# Shaping a minibinder against a blue-light sensor

The surface this binder covers combines an exposed β-strand, a neighbouring helix with both hydrophobic and positively charged side chains, and an acidic stretch near the C-terminus. It belongs to a BLUF protein (sensors of blue-light using FAD) from *Brachymonas denitrificans*.

Target sequence: MPLFELLYVSTLAPGHTASVVAPSLKVARERNQCQDVTGLLVFNGERFCQQLEGPRDQVLDIMRSIEQDERHCNIVMLLQRELPERRFADFRLGYATVSESDPLDGLEGRSADDCMRCFLQLEKALDLG

Starting 74-residue minibinder: MSEAERRYERVRRRYEELYAAYRRAARELGFPEPPPGVVRFYDNPELEELEDEIVERMVELQELAREIRRERAQ

Predicted complex (target, then binder):
Amino acid sequence: MPLFELLYVSTLAPGHTASVVAPSLKVARERNQCQDVTGLLVFNGERFCQQLEGPRDQVLDIMRSIEQDERHCNIVMLLQRELPERRFADFRLGYATVSESDPLDGLEGRSADDCMRCFLQLEKALDLG
Amino acid sequence: MSEAERRYERVRRRYEELYAAYRRAARELGFPEPPPGVVRFYDNPELEELEDEIVERMVELQELAREIRRERAQ
Repeated sequence: MPLFELLYVSTLAPGHTASVVAPSLKVARERNQCQDVTGLLVFNGERFCQQLEGPRDQVLDIMRSIEQDERHCNIVMLLQRELPERRFADFRLGYATVSESDPLDGLEGRSADDCMRCFLQLEKALDLG
Repeated sequence: MSEAERRYERVRRRYEELYAAYRRAARELGFPEPPPGVVRFYDNPELEELEDEIVERMVELQELAREIRRERAQ
């Protein structure tokens, strides 16, 4: 069965702080395990960017829950497509932080391949640090 | 130094201690060492507490960094 992936950006909602992250990650780890989903969440102190990958129906089900979450807003889907193999097969979920001035704002308006390349470079840039 | 800056430094040091322990534990368990700044949830109960504690420190650092930026912009 082919895998599916999506990538989105969103903004931390007014009235919330970064304290929403830890409880969200606990829920996401359990859900991702149950639904055979893997991915990476990046947060710059203001905006989120997340990649999800796995069985199509499970990825889309999780995305529907994400779209209903009041703790963030201004959700923009950057890509949705078939994926031949997982990018993040070695772990269930990754979490990374980047500086507020980092390129999360530069992802919108790019082609799907450019968006994913930039997103993956965020993790590699942290690796060099 | 402001109070936010002093707290940032304390939390940063605790984060570095936790992260070093986490990389050692992941290596000893046979996982690839996670890159700096990234928490990889390996679904291993021996790593879960460290992963959770590191996330809490990462959240604190993000909040304090934002507070410090606001202070410096005034």

All structures and outcomes here come from computation, not experiment.

Binder V39 and F41 lie in a short strand that pairs with the backbone of target R92, L93 and Y95. The binder's second helix lays V55, M58 and V59 against hydrophobic patches, while its D52 and R69 form salt bridges. Each design makes one or two swaps in the parent sequence, meaning the best binder so far.

## 1. E48S and V59F

This design evaluates E48S with V59F, and the result is a far looser predicted binder than the parent sequence. In the second helix, V59 meets target A18 and V21; phenylalanine also reaches A22, L25, F43 and Y95. Binder E48 has no steady partner, and serine only grazes target R29. Broader contact need not mean better fit: the ring may crowd the site, though neither swap is tested alone.

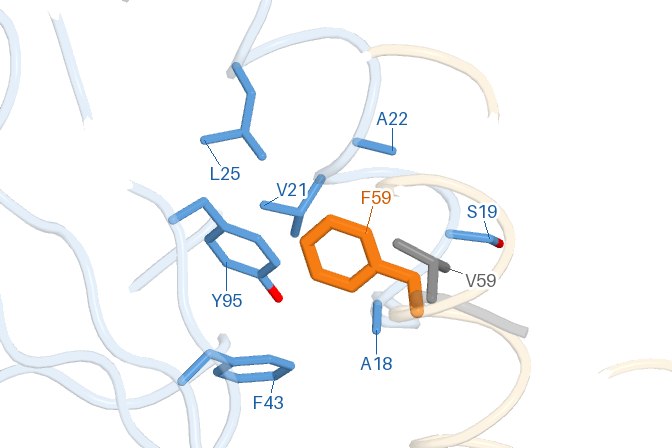
V59F, with the old side chain gray, the new one orange, and target residues including A18, V21, F43 and Y95 blue. Each close-up shows one of several predicted models, with close polar atoms joined by dashes; only those that persist from model to model count as bonds in the text.

## 2. G37Y and V39M

Scoring G37Y with V39M suggests essentially unchanged binding. Tyrosine replaces the loop glycine's glancing contacts with packing against target L126 and L128. Methionine keeps the strand's backbone hydrogen bond to target Y95 and adds packing there. However, binder M58 loses target A96 and T97, so gains and losses may cancel. Neither swap is kept.

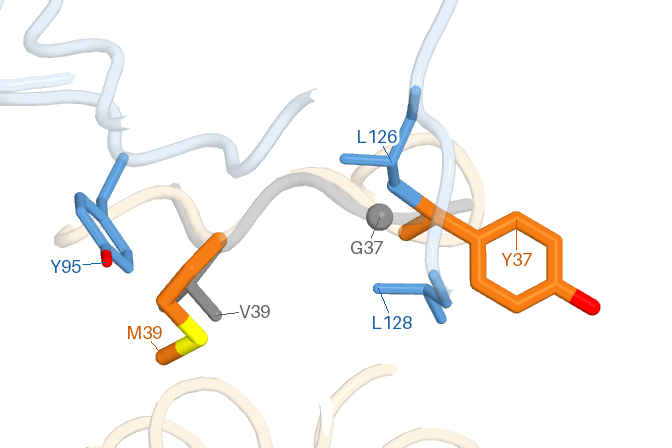
G37Y and V39M beside target Y95, L126 and L128.

## 3. M58G and Q62E

The predicted interaction between the target and the M58G, Q62E variant suffers. Glycine gives up methionine's contacts with target Y95, A96 and T97, and generally destabilizes helices. Glutamate stays against target T97 but loses glutamine's hydrogen bond to the target F43 backbone, as expected when an amide donor becomes a carboxylate. Either loss could matter.

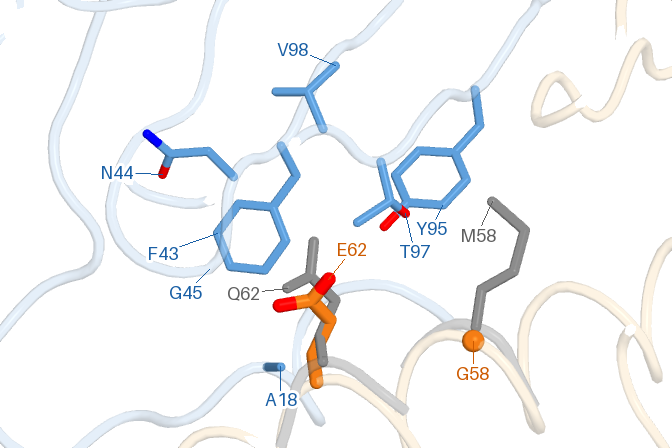
M58G and Q62E near target F43, Y95 and T97.

## 4. P36M and V38S

The computed verdict on P36M with V38S is greatly reduced binding. In the parent sequence, loop residue P36 rests on target D127 and strand residue V38 on target L126. The variant cannot be placed reliably, so its contacts are unknown. Losing both a rigid proline and a strand-favoring valine may loosen the start of the binder's strand.

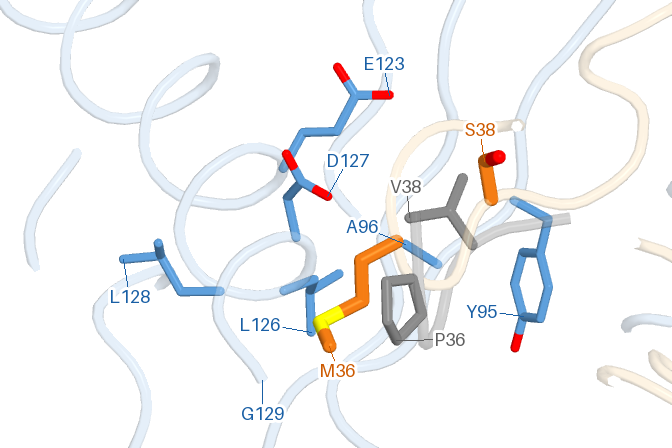
P36M and V38S, laid onto the parent's pose, near target A96, L126 and D127.

## 5. F41I and V55Y

Here F41I and V55Y are evaluated, and the modelled binder is far looser than its parent. Binder F41 nestles among target L25, R29 and L93 while its backbone bonds to R92 and L93. Binder V55 faces target A22 and L25. No dependable complex emerges for the variant; isoleucine may underfill the first site, or tyrosine overfill the second.

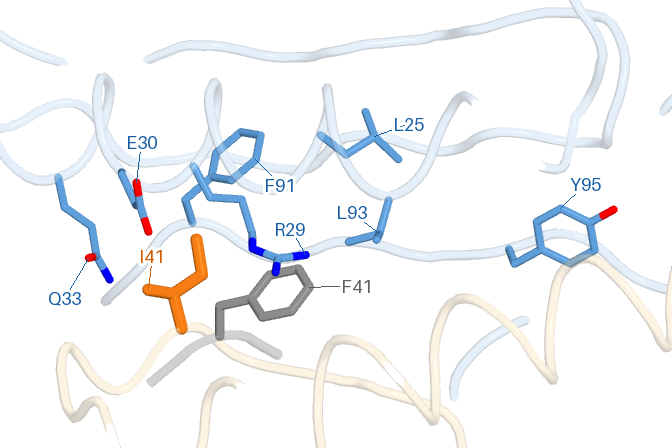
F41I among target L25, R29, L93 and Y95.

## 6. G37N and R40Y

Scoring G37N with R40Y suggests better binding. Where glycine only skims the surface, N37 forms a backbone-to-backbone hydrogen bond with target T97, and its side chain also bonds to that backbone. In the strand, Y40 keeps arginine's contact with target F91 and exchanges the salt bridge to target E123 for a hydrogen bond. Between the swaps, binder V38 moves from target L126 to A96, and binder V39 settles against target Y95.

Longer strand pairing and an aromatic partner for target F91 are both plausible causes. The two swaps enter the parent sequence together.

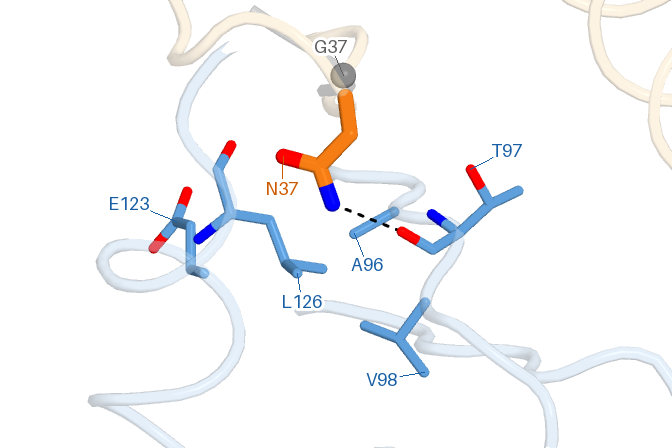
G37N beside target A96, T97 and V98.

## 7. V39Y and E63H

The modelled interaction with the V39Y, E63H variant suffers badly. Tyrosine preserves the backbone bond to target Y95 but loses valine's packing there. In the second helix, histidine gives up glutamate's hydrogen bond and packing with target A18. The backbone pairing of binder N37 with target T97 also disappears, suggesting that the disturbance spreads along the strand.

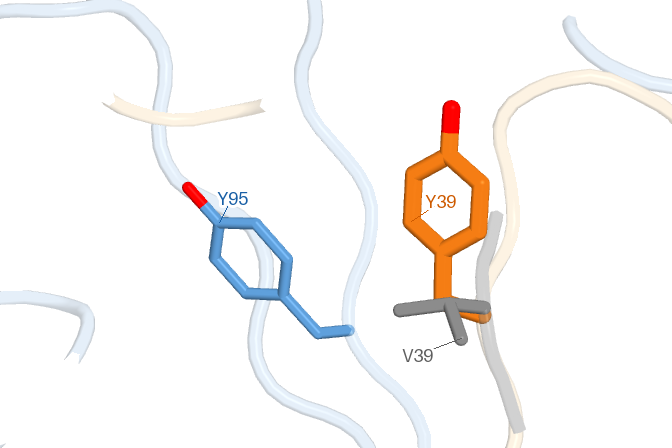
V39Y next to target Y95.

## 8. A26L and V55A

The verdict on A26L with V55A is improved predicted binding. Binder position 26, in the first helix, has no steady target contact before or after. At position 55, alanine gives up valine's packing with target A22 and L25, merely brushing the latter. Meanwhile, binder Y42, V59 and Q62 gain contacts with target D90, Y95 and N44, respectively.

The smaller side chain may let the second helix seat better, or leucine may support the binder's own fold. Both swaps are carried forward.

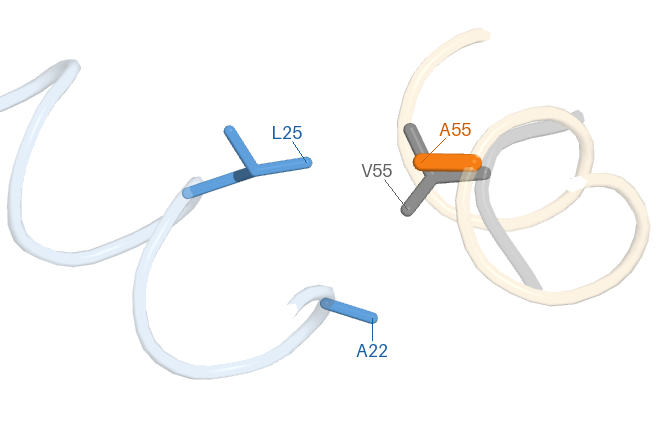
V55A opposite target A22 and L25.

## 9. V38W

V38W is evaluated alone and gives a much looser predicted binder. Valine touches target A96, whereas tryptophan reaches target L40, L93, G94, E123 and L126 and bonds to the E123 backbone. The binder shifts, however: its N37 loses backbone pairing with target T97, and its D43 loses packing with target Q33 and R92. Accommodating the large ring apparently costs contacts at both ends of the strand.

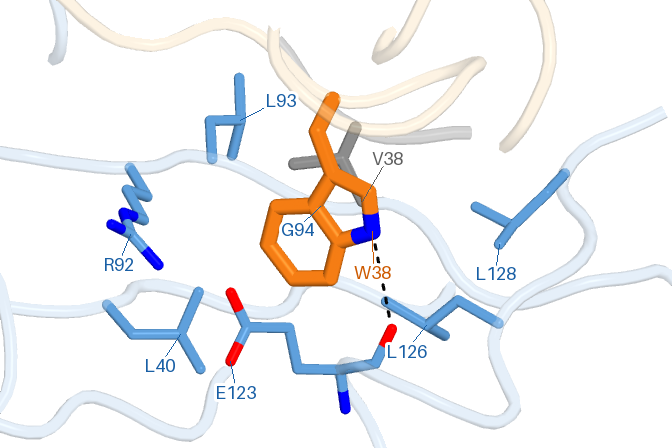
V38W among target L40, L93, G94, E123 and L126.

## 10. A55K and E56L

Scoring A55K with E56L suggests far poorer binding. In the parent sequence, these helix neighbours lightly touch target L25 and A22, respectively. The variant's placement is uncertain. Lysine brings bulk and positive charge near target R29, and a preference for small residues at position 55 would fit the tyrosine and alanine designs too, although each includes a second swap.

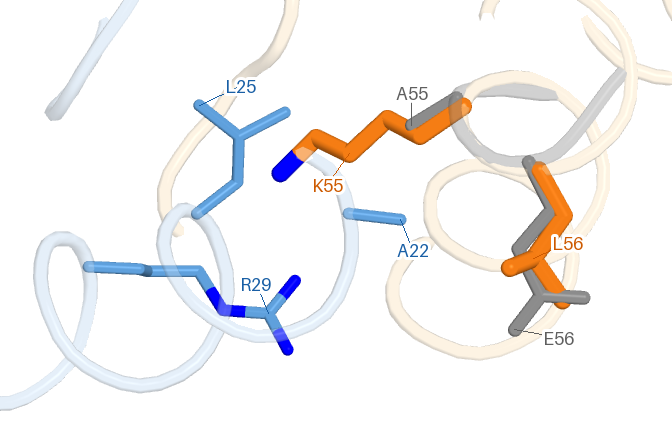
A55K and E56L, laid onto the parent's pose, near target A22, L25 and R29.

## 11. Q62R

The predicted interaction with the Q62R variant suffers severely. By this stage, binder Q62 hydrogen-bonds to the backbone of target F43, G45 and V98 and lies against target N44 and T97. Arginine yields no trustworthy arrangement. Glutamine's neutral amide can both donate and accept hydrogen bonds, a combination that probably suits this site and that neither arginine nor glutamate supplies.

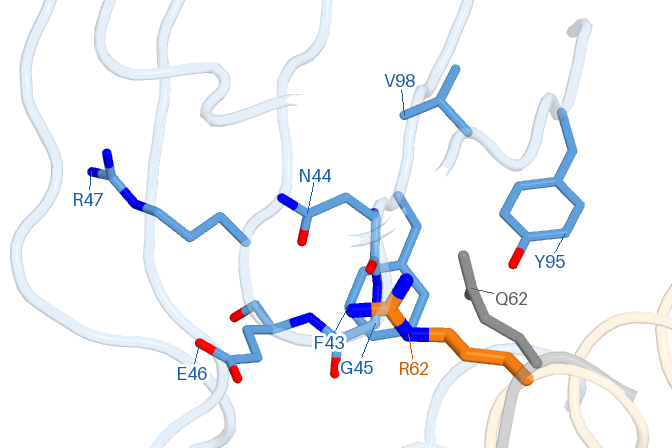
Q62R, laid onto the parent's pose, near target F43, N44, G45 and V98.

## 12. D43E and R69H

The computed verdict on D43E with R69H is sharply reduced binding. Binder D43, just past the strand, touches target Q33 and forms a salt bridge with target R92; binder R69 pairs with target E100. The new contacts cannot be established. Glutamate keeps the charge but may overreach, while the shorter, mostly neutral histidine is unlikely to preserve arginine's bridge.

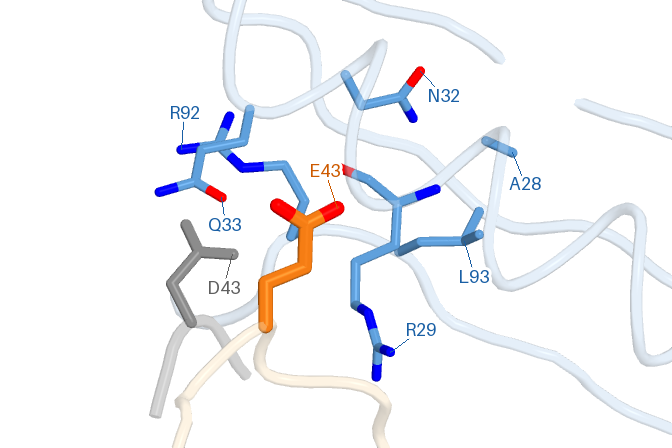
D43E, laid onto the parent's pose, near target R29, Q33 and R92.

## 13. D52F and V59S

Evaluating D52F with V59S gives a binder expected to be far looser than its parent. Binder D52 forms salt bridges with target K26 and R29, and binder V59 sits against target A18, V21 and Y95. The variant has no reliable binding position, but both swaps look chemically mismatched: a nonpolar ring replaces an acid facing positive charges, and a small polar group replaces a hydrophobic contact.

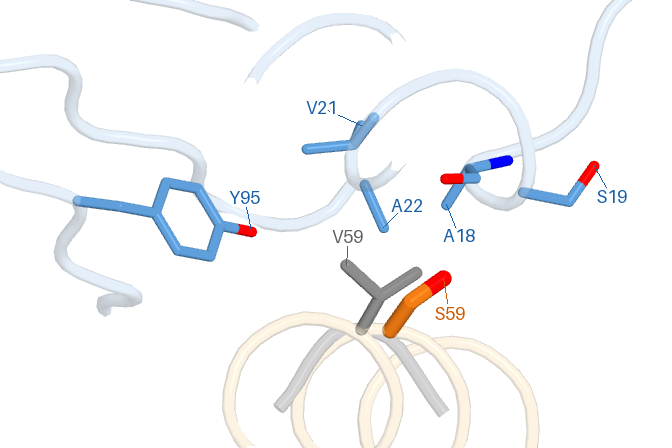
V59S, laid onto the parent's pose, near target A18, V21 and Y95.

## 14. F31L

Scoring F31L suggests better binding. This position lies in the loop after the binder's first helix, and neither side chain makes steady contact with the target. Farther along that loop, P35 gains a contact with target D127. Leucine may let the loop settle differently, though direct contacts do not explain the gain. F31L joins the parent sequence.

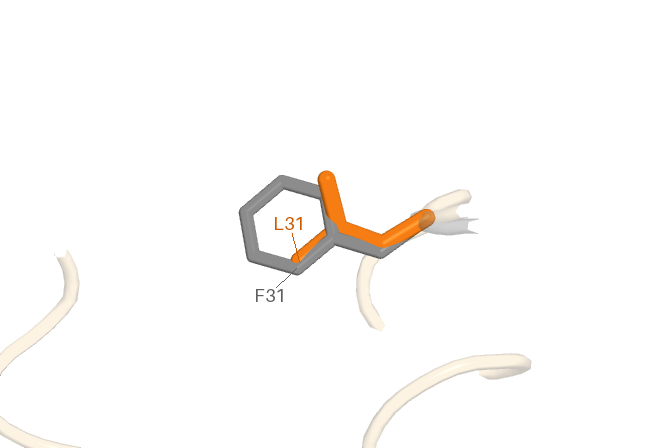
F31L, with no target residue close enough to be drawn.

## 15. Y40M and D43Y

The modelled interaction with the Y40M, D43Y variant suffers heavily. Methionine lacks the ring and hydroxyl with which Y40 meets target F91 and E123. Tyrosine at position 43 lacks the charge that pairs with target R92. The complex is too uncertain to show new contacts, and either swap could be responsible.

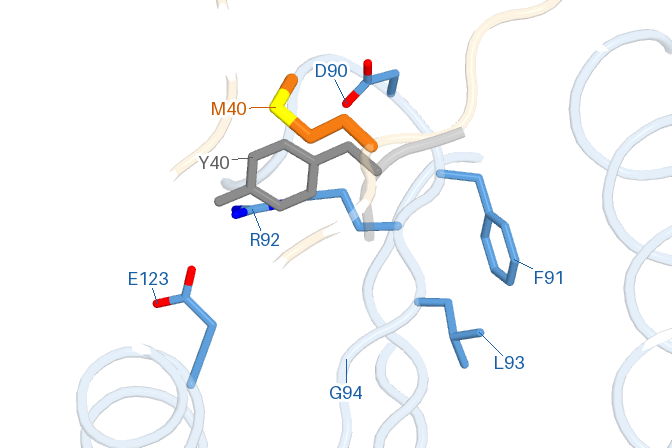
Y40M beside target F91, R92 and E123.

## 16. M58T

The verdict on M58T is greatly reduced predicted binding. Methionine spans target Y95 and T97, but threonine reaches only T97. Binder P35, Q62 and R69 also lose packing with target D127, G45 and E100, respectively. In keeping with the earlier glycine design, this single swap suggests that the helix needs a long nonpolar side chain here to reach the target strand.

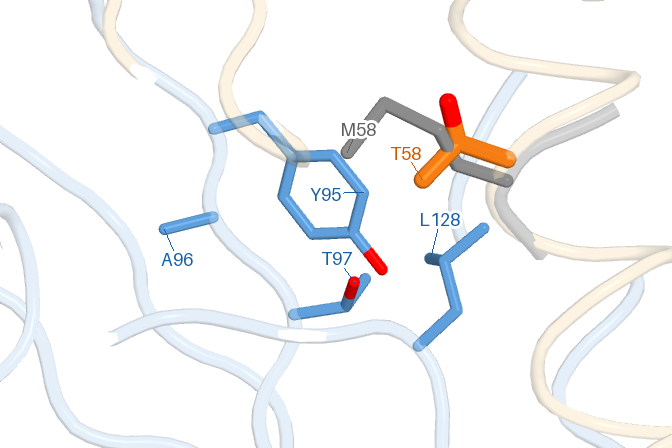
M58T facing target Y95, A96 and T97.

## 17. Q62K and E63K

Q62K and E63K are evaluated together, and the predicted binder is far looser than its parent. The swaps remove the amide that bonds to the backbone of target F43, G45 and V98, and the glutamate resting on target A18. Where the lysines would sit is unclear. Lysine's side chain cannot accept hydrogen bonds, so the outcome fits a need for glutamine at position 62, though E63K may contribute.

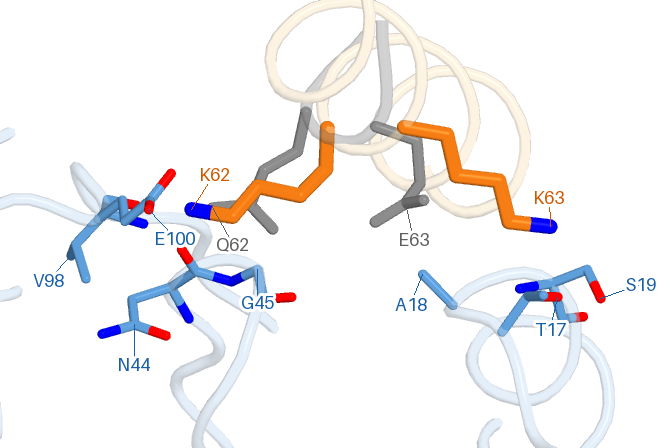
Q62K and E63K, laid onto the parent's pose, near target A18, N44, G45 and V98.

## What this target wants from a binder

The best sequence is design 14, which carries A26L, F31L, G37N, R40Y and V55A. It is predicted to bind far better than the starting design, with a confidently modelled interface.

Final sequence: MSEAERRYERVRRRYEELYAAYRRALRELGLPEPPPNVVYFYDNPELEELEDEIAERMVELQELAREIRRERAQ

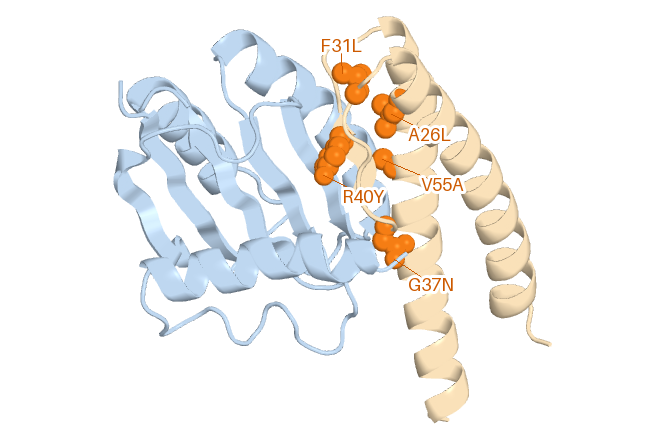
The final complex, with the target pale blue, the binder pale orange and the side chains that differ from the start as orange spheres.

The predictions favor a binder strand paired with the target backbone from R92 to T97. On the binder, N37 extends that pairing, compact valines suit positions 38 and 39, and aromatic Y40 and F41 cover target F91 and L25, respectively. In the second helix, single swaps give the clearest support to a long hydrophobic M58 and a neutral amide at Q62. Paired swaps suggest, less firmly, a small residue at 55 and a modest hydrophobic one at 59.

Around this core, the favored design matches charges: binder D43 meets target R92, binder E48, E51 and D52 surround target R29, and binder R66 and R69 meet target E100. Away from the interface, leucine is favored at binder position 31, and possibly at 26.

The predictions argue against charging position 62, shortening 58, or altering the salt-bridging residues at 43, 52 and 69. They also discourage large rings at 38 and probably 59, where designs that touch more of the target are nonetheless expected to bind much less well.